# Editing a minibinder against an SDR family oxidoreductase

A lone phenylalanine, the only aromatic residue in the site, sits on a strand of the target, an SDR family oxidoreductase from Alphaproteobacteria. The site also offers small hydrophobic side chains, charged groups and exposed backbone.

Target: MAHFFITGAARGIGRALASQALQRGRAVTVSVRAASDLSKVPDGVEAVVFDVRDDAAVATVAAGIDRPVDVLVNNAGVIGPARQSTLDMDFDGFAETLAINTLAPLRVSQAFLPLLRRSDRPRIVTISSAMGRLSYQKSDRIAYRASKAAVNKVMQGLATDLRSEGIAVQCVHPGWVRTDMGGPQADIDVAESAGGILDRAEALELVDTGSFVNYDGSTIDW

Starting binder, 84 residues: NRARDDEVVREVELAIEYYARKGGFRLPRNRRSFKSAVLFIVGRGASAEARRRVARVLREAARRDGSMRDVVEAILAGIARQAQ

Computed backbone of the complex, before any changes:
Amino acid sequence: MAHFFITGAARGIGRALASQALQRGRAVTVSVRAASDLSKVPDGVEAVVFDVRDDAAVATVAAGIDRPVDVLVNNAGVIGPARQSTLDMDFDGFAETLAINTLAPLRVSQAFLPLLRRSDRPRIVTISSAMGRLSYQKSDRIAYRASKAAVNKVMQGLATDLRSEGIAVQCVHPGWVRTDMGGPQADIDVAESAGGILDRAEALELVDTGSFVNYDGSTIDW
Amino acid sequence: NRARDDEVVREVELAIEYYARKGGFRLPRNRRSFKSAVLFIVGRGASAEARRRVARVLREAARRDGSMRDVVEAILAGIARQAQ
């Protein structure tokens, strides 16, 4: 029985990932940011409390897990500060966005390496975004876009360094799930996105390491 | 301040309730997850008063449920180390 660890599972895609992994017969452990969020965790999953930004807390939680982790899902993330244009930026909010979306996936992945190394088929999946693609010249939500471009490069580097250990690493775009302010309603629901992400995680092989893919398996440019 | 202290104590109480409901403290993984949760909650700058109130809550819980005794002792030692 594969063991999934999912960060940020109190709501949204993370909660759906936890529920659907459990429905597929997987063992599931999730993180939430506060004990007040524990009630939001689906029945049947195990939960721990920490903030992905807190180095010591991440390390303590990882040391306390007594079984292998077969799939680490770096899902915790934020959309960035309200003011995040190149011409009007909340720089503290930008730094916060990077801490959560870019640095924390690497921090969590490093802390979980001992658990991943115990797996027969270890995999790291990071929820990134098509908004981080450098091939597009879009500038809205630039702090968010930059954070996802950066996590793409960070995880590609991690994939390179972990290849000889047999740990596959992939970034996944979850689809356009949320409704943007003033835009049309998103058509992809949380359940569809979570199902596609789990399909990618289940199918991930070492030959695929260092890649960036859509939730539905189609190719996507960096 | 008092509102922040109350929230720290409430977060510890919620963690006790959650792990008690999810199979209780006879499960080693619940004891470890509970310990890490409480140390995280308190380690985010809990005041000396919040730490004392947390200690009272934890000791009372261990009196009601002996399976918590060892993990509560480990947590109290950890809280003491954080204060240094």
């Amino acid at each position: 029985m594969a063991h999934f660890f999912i960060t940020g599972a109190a709501r949204g895609i993370g909660r759906a990932l936890a529920s659907q992994a459990l429905q597929r017969g997987r063992a599931v452990t999730v993180s939430v940011r506060a004990a007040s969020d524990l009630s939001k965790v689906p029945d049947g999953v195990e939960a721990v409390v920490f903030d992905v930004r807190d180095d010591a807390a991440v390390a303590t939680v990882a040391a306390g897990i007594d079984r292998p982790v077969d799939v680490l899902v770096n899902n915790a993330g934020v959309i960035g500060p309200a003011r995040q244009s190149t011409l009007d930026m909340d720089f503290d909010g930008f730094a916060e966005t990077l801490a959560i979306n870019t640095l924390a996936p690497l921090r969590v992945s490093q802390a979980f390496l001992p658990l991943l190394r115990r797996s027969d088929r270890p995999r790291i999946v990071t929820i990134s975004s098509a908004m981080g693609r450098l091939s597009y010249q879009k500038s809205d939500r630039i702090a968010y876009r930059a954070s996802k471009a950066a996590v793409n490069k960070v995880m590609q580097g991690l994939a390179t360094d972990l290849r000889s250990e047999g740990i596959a690493v992939q970034c996944v775009h979850p689809g356009w799930v949320r409704t943007d302010m003033g835009g049309p309603q998103a058509d992809i629901d949380v359940a569809e996105s979570a199902g596609g992400i789990l399909d990618r995680a289940e199918a991930l092989e070492l030959v695929d390491t260092g890649s960036f893919v859509n939730y539905d398996g189609s190719t996507i440019d960096w | 301040n008092r509102a922040r202290d109350d929230e720290v104590v409430r977060e510890v109480e919620l963690a006790i309730e959650y792990y008690a409901r999810k199979g209780g403290f006879r499960l080693p993984r619940n004891r470890r997850s509970f310990k890490s949760a409480v140390l995280f909650i308190v380690g985010r700058g809990a005041s000396a008063e919040a730490r004392r109130r947390v200690a009272r809550v934890l000791r009372e819980a261990a009196r009601r449920d002996g399976s918590m005794r060892d993990v509560v002792e480990a947590i109290l030692a950890g809280i003491a180390r954080q204060a240094q």

All structures and outcomes here are computed, and none is a laboratory measurement. Each round edits the incumbent, meaning the best binder so far, and only an improvement replaces it.

## Round 1

On binder helix 2, R32 hydrogen-bonds to the backbone of target G64 and salt-bridges target D66, while F40 rests against target V49, F50, D51, D54 and A57. Is R32→K/F40→K an upgrade?

Result: No, it is a large predicted downgrade, with no reliable placement of the binder. Lysine probably replaces arginine's branched head or phenylalanine's ring poorly, but either edit could be responsible.

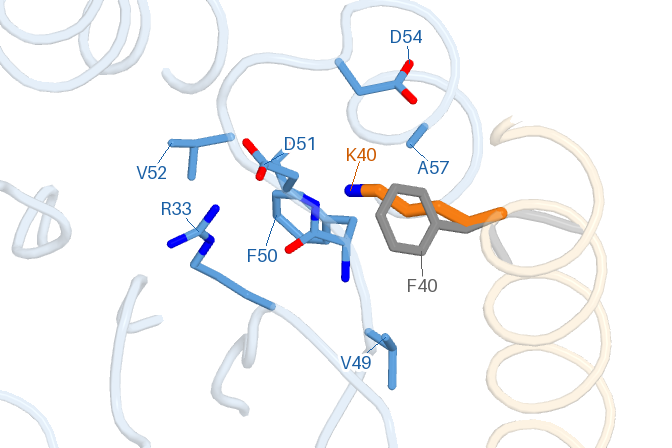
F40→K is overlaid on the earlier pose, with the old side chain gray, the new one orange, and target residues including V49, F50 and D51 blue. Each close-up shows one of several predicted models, with close polar atoms joined by dashes; the text goes by what most predictions agree on, which may be fewer bonds.

## Round 2

Binder I41, on helix 2, only grazes target A35. How does I41→N fare against the incumbent?

Result: It fares far worse in the prediction, and the docking becomes uncertain. So light a contact explains little, though a polar amide might disturb the binder's own packing.

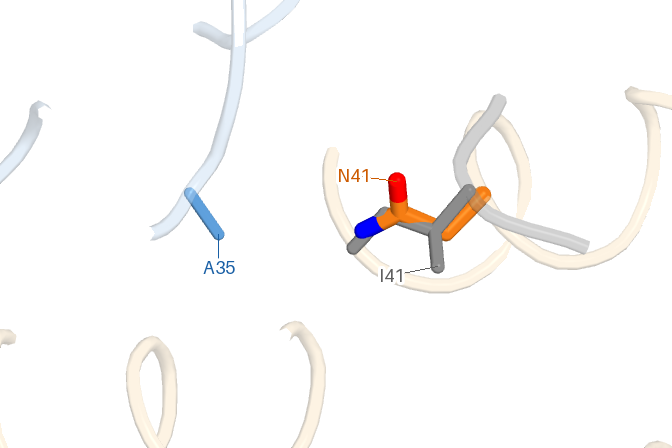
I41→N is shown with target A35.

## Round 3

On binder helix 1, E11 lies against target A34 and A35 and hydrogen-bonds to target A35 and S36. Binder Y19 hydrogen-bonds to the backbone of target A47, and binder K22 brushes target loop P42–V45. Which way does affinity move with E11→S/Y19→F/K22→R?

Result: Predicted affinity moves sharply downward, and no convincing complex forms. Serine's shorter reach and the loss of tyrosine's hydroxyl are both plausible causes.

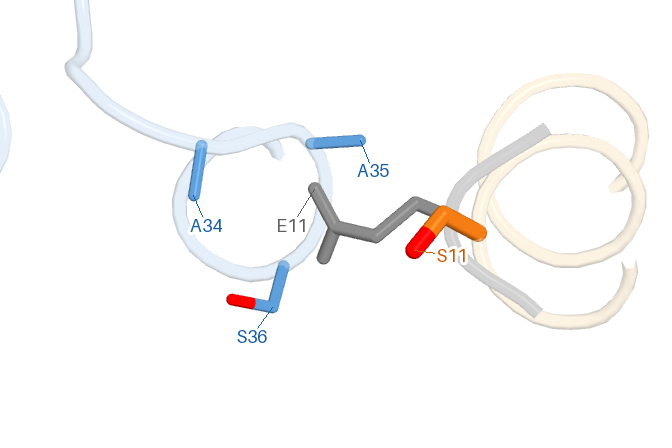
E11→S is shown with target A34, A35 and S36.

## Round 4

Binder K35 on helix 2 and D70 on helix 4 have no lasting target contacts. Is K35→R/D70→E neutral for binding?

Result: No, it is predicted to be beneficial, and both edits carry forward. Binder R35 just reaches target T60, while E70 stays out of contact. That faint touch is too little to explain the gain or credit either edit.

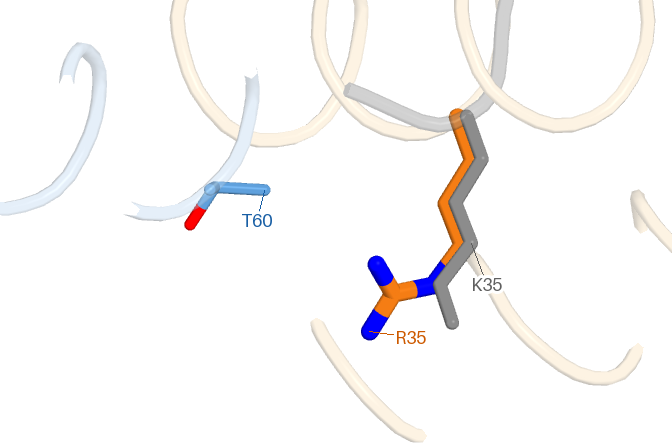
K35→R is shown with target T60.

## Round 5

Binder L14, on helix 1, sits against target A35 and S36. On helix 2, binder S36 skims target V49, T60 and V61, and binder I41 grazes target A35. Is L14→S/S36→Q/I41→R positive, negative or null for affinity?

Result: Strongly negative, most likely, as the prediction finds no dependable pose. Losing two hydrophobic side chains may loosen the packing, or glutamine may crowd the interface.

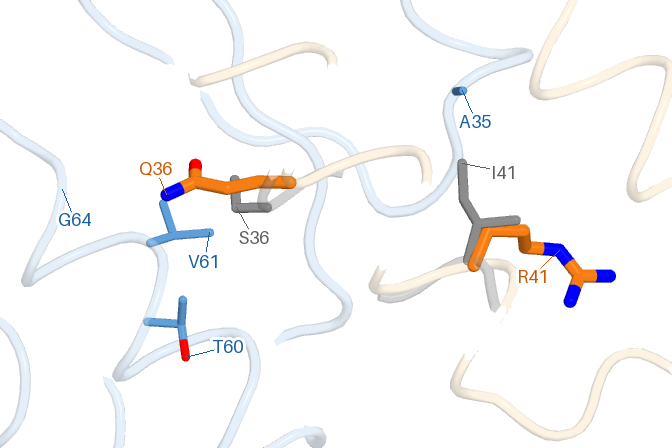
Binder edits S36→Q/I41→R are shown with target A35, T60, V61 and G64.

## Round 6

Binder R4 on helix 1 and A74 on helix 4 do not steadily touch the target. What happens to predicted affinity with R4→H/A74→R?

Result: It holds about steady, so the incumbent stays. Neither new residue engages the target, which probably explains the tolerance.

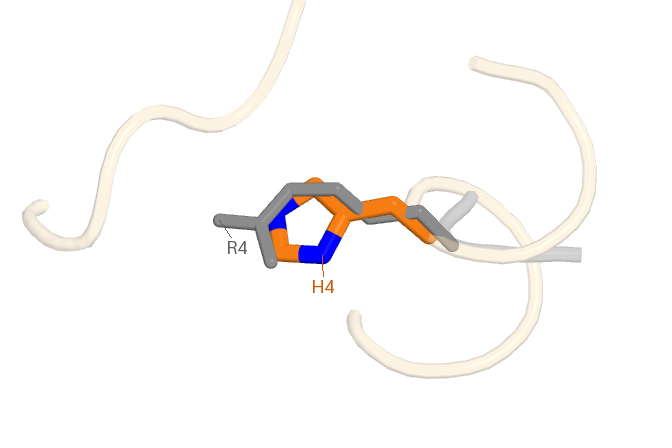
R4→H is shown, with no target residue near enough to draw.

## Round 7

Binder G43, on helix 2, has no regular partner on the target. Is G43→S an upgrade?

Result: Yes, it is a predicted upgrade and joins the incumbent. Serine gains no steady partner, so contacts do not explain the improvement. Replacing flexible glycine may stabilize the helix.

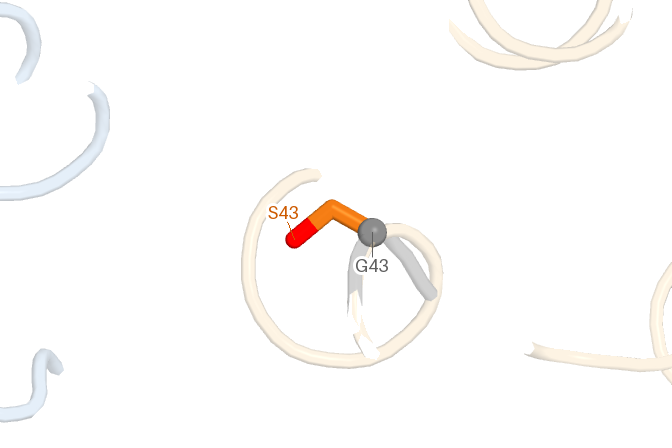
G43→S is shown, with no target residue in drawing range.

## Round 8

Binder Y18, on helix 1, leans on target L38 and A47. Binder R32 holds target G64 and D66, and binder F40 covers the patch around target F50. How does Y18→I/R32→K/F40→L fare?

Result: It is computed to fare much worse, with no clear binding arrangement. The smaller side chains may fail to cover what two rings did, though the lysine could also contribute.

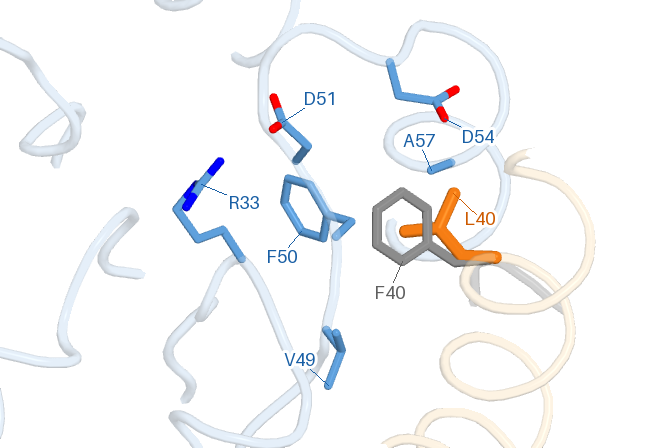
F40→L is overlaid on the earlier pose near target V49, F50, D51, D54 and A57.

## Round 9

Binder E7 and R21, both on helix 1, lack persistent target contacts. Which way does affinity move with E7→R/R21→K?

Result: Predicted affinity stays roughly put, and the edits are not kept. Both positions remain out of contact, presumably why even a charge reversal is tolerated.

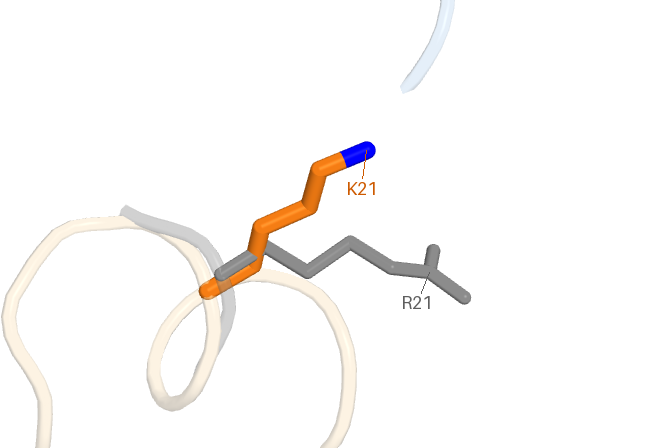
R21→K is shown, with no target residue close enough to include.

## Round 10

Binder E11 hydrogen-bonds to target A35 and S36, and binder Y18 lies against target L38 and A47. Is E11→I/Y18→E neutral for binding?

Result: No, it is predicted to be highly detrimental, leaving the binder's position unresolved. Isoleucine's side chain cannot hydrogen-bond, and glutamate is a poor match for a hydrophobic patch, so either might be the cause.

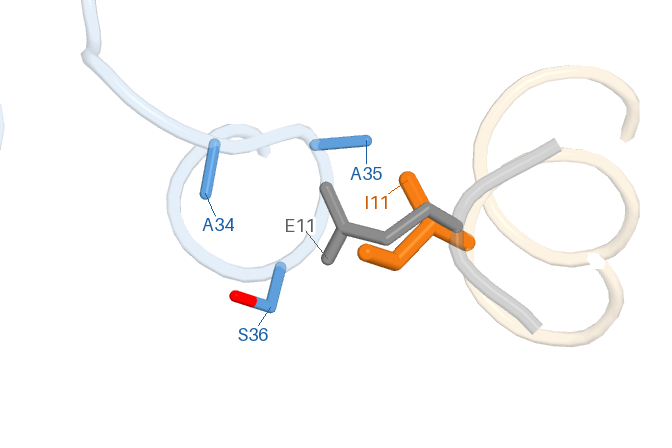
E11→I is overlaid on the earlier pose near target A34, A35 and S36.

## Round 11

Binder E11 hydrogen-bonds to the backbone of target A35 and S36 and to that serine's side chain. Is E11→I alone positive, negative or null for affinity?

Result: Strongly negative, most likely, with no trustworthy predicted complex. These target residues begin a helix, where exposed backbone NH groups suit a carboxylate. Glutamate probably caps that helix, which isoleucine cannot do.

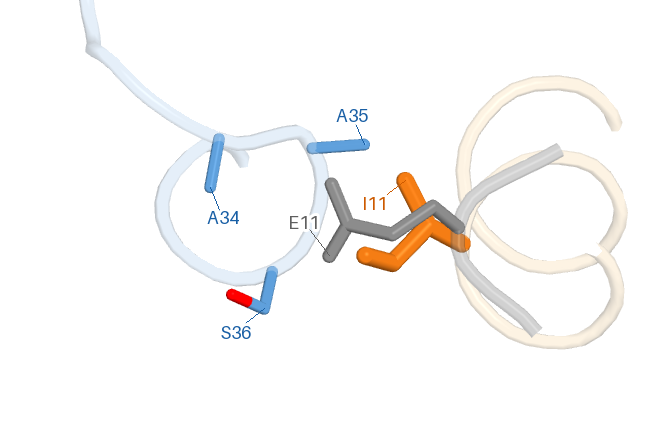
E11→I appears on the earlier pose beside target A34, A35 and S36.

## Round 12

On helix 1 of the incumbent, L14 meets target A35 and S36, and K22 now hydrogen-bonds to the backbone of target V45. What happens to predicted affinity with L14→R/K22→M?

Result: It falls steeply, and no settled pose emerges. Charged arginine may fit leucine's place poorly, and methionine lacks lysine's hydrogen-bond donor, but their effects cannot be separated.

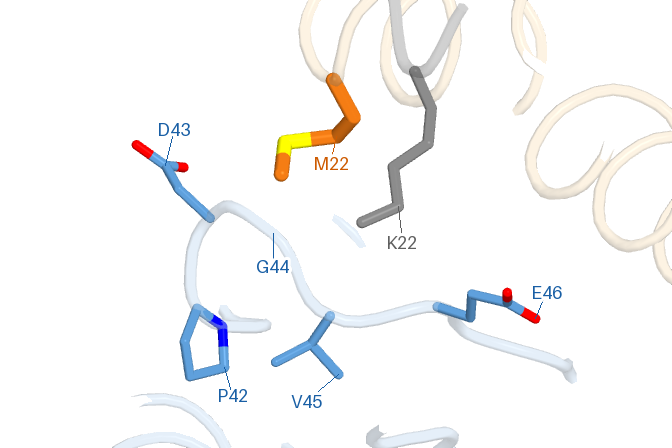
K22→M is shown with target P42, D43, G44, V45 and E46.

## Round 13

Binder R44, on helix 2, makes only glancing contact with target R33. Is R44→Q an upgrade?

Result: No, it is a large predicted downgrade on this incumbent, and the binder cannot be placed with confidence. The slight original contact does not explain the loss.

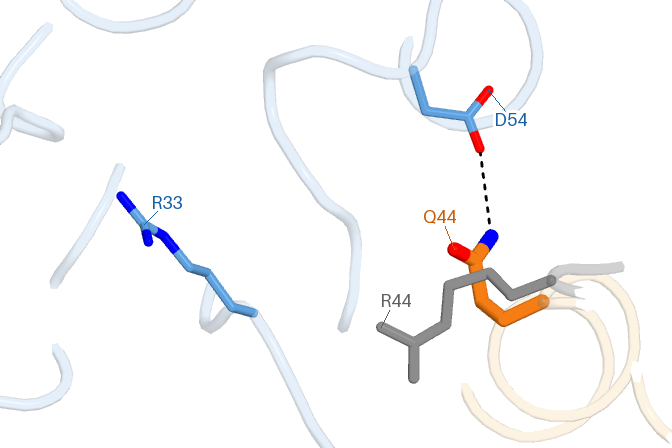
R44→Q is shown with target R33 and D54.

## Round 14

On binder helix 2, R29 salt-bridges target E46 close to the like charge of target R67, S33 skims target A47 and V48, and R44 brushes target R33. How does R29→G/S33→E/R44→K fare?

Result: It fares far worse in the prediction, without a credible docking. Losing a salt bridge while adding an acid near target E46 may be responsible, though no edit is isolated.

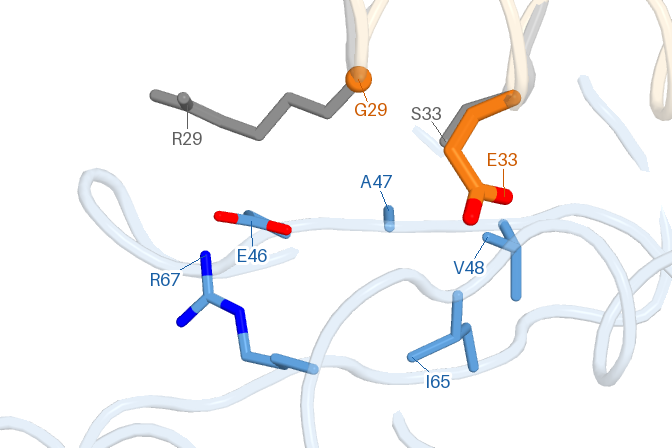
S33→E/R29→G is overlaid on the earlier pose near target E46, A47, V48 and R67.

## Round 15

Binder D6, early in helix 1, has no consistent target contact. Which way does affinity move with D6→R?

Result: Nowhere much, according to the prediction, so the incumbent stands. Arginine finds no partner either, suggesting that charge matters little here.

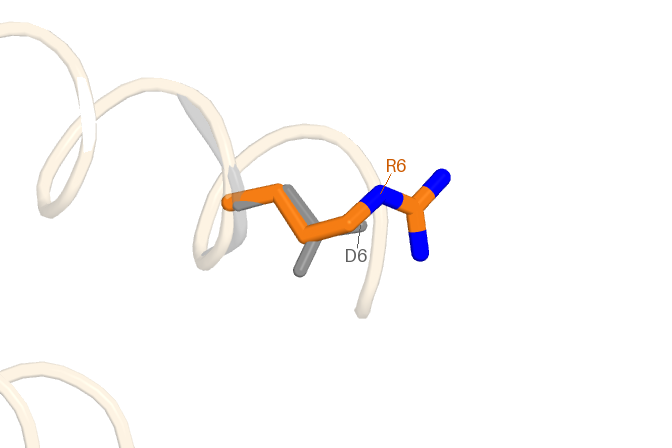
D6→R is shown, with no target residue near enough to appear.

## Round 16

Binder E11 hydrogen-bonds to target A35 and S36, binder F40 covers the patch around target F50, and binder R44 grazes target R33. Is E11→D/F40→V/R44→V neutral for binding?

Result: No, it is computed to be very detrimental, and no well-defined complex results. Aspartate may fall short of glutamate's partners, while valine covers less surface than phenylalanine and suits helices poorly. Any of the edits could contribute.

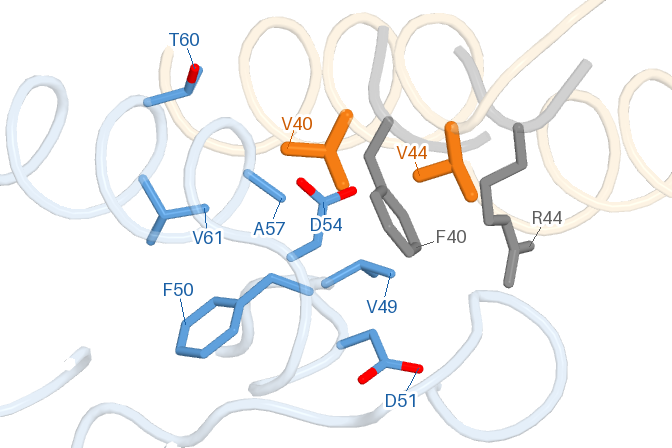
F40→V/R44→V is shown with target residues including V49, F50, D51 and D54.

## Round 17

Binder E13 on helix 1 and L27 in a loop lack steady target contacts, while binder R44 brushes target R33. Is E13→R/L27→E/R44→Q positive, negative or null for affinity?

Result: Positive, most likely, by the prediction, and all three edits carry forward. Binder Q44 hydrogen-bonds to target D54, and binder R29 gains a salt bridge to target D66, while binder R13 and E27 stay out of contact. Because R44→Q alone does badly in round 13, one or both companions appear necessary, perhaps to adjust how helix 2 sits.

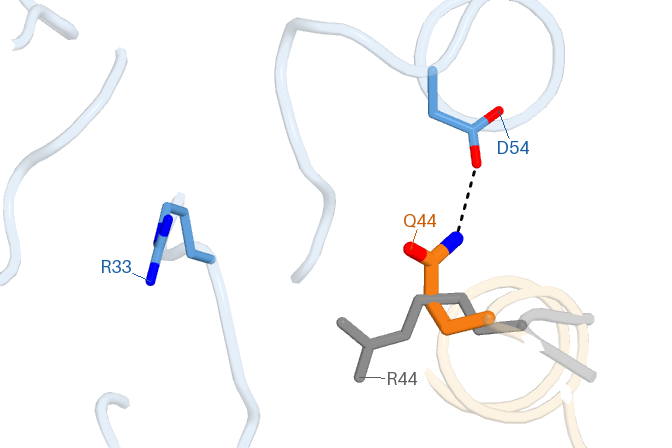
R44→Q appears beside target R33 and D54.

## Round 18

Binder Y18, on helix 1, still rests against target L38 and A47. What happens to predicted affinity with Y18→K?

Result: It falls sharply, and the pose becomes unreliable. A slender, charged side chain probably cannot replace a broad ring on this hydrophobic patch, consistent with the losses involving isoleucine and glutamate here.

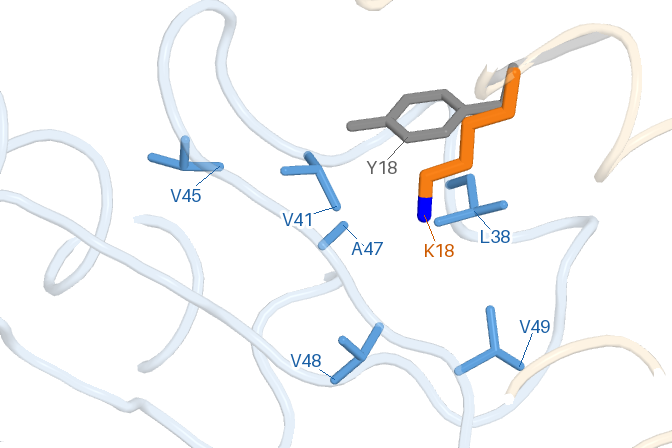
Y18→K is overlaid on the earlier pose near target L38, V41, V45 and A47.

## The best design

The design from round 17 is the overall best and is predicted to be far better than the start. It combines K35→R/D70→E, G43→S and E13→R/L27→E/R44→Q.

Final binder: NRARDDEVVREVRLAIEYYARKGGFREPRNRRSFRSAVLFIVSQGASAEARRRVARVLREAARRDGSMREVVEAILAGIARQAQ

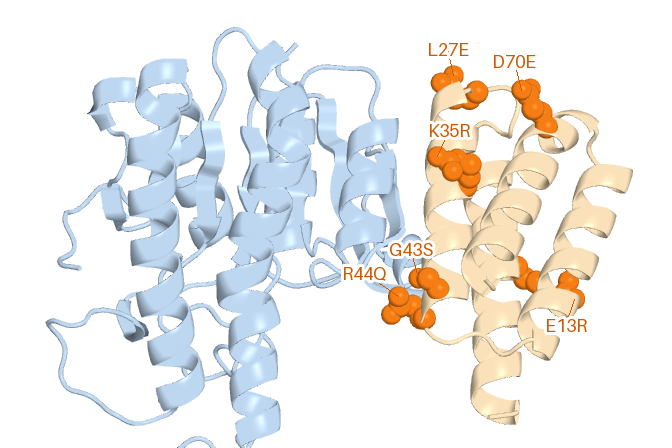
The final complex shows the target in pale blue, the binder in pale orange, and side chains that differ from the start as orange spheres.

## What this target wants from a binder

On binder helix 1, the predictions favor glutamate at position 11 to hydrogen-bond to target A35 and S36, and tyrosine at 18 to cover target L38 and A47. Single edits support both. They also appear to favor hydrophobic L14, along with Y19 and K22 as donors to the target backbone, though these are tested only in combinations.

On binder helix 2, the modelled interface uses aromatic F40 against the patch around target F50, small A37 (never edited) against target V49, and positive R29 and R32 facing the target's acidic E46 and D66. Evidence for F40 and the arginines also comes from combined edits. Single edits favor isoleucine over asparagine at binder position 41 and serine over glycine at 43, while glutamine at 44 is favored only alongside E13→R/L27→E.

The predictions argue against replacing the interface rings with smaller or charged residues, shortening or removing hydrogen-bonding groups, and making binder L14 or I41 polar. Positions without steady target contact are more forgiving, and every improvement includes an edit at one of them.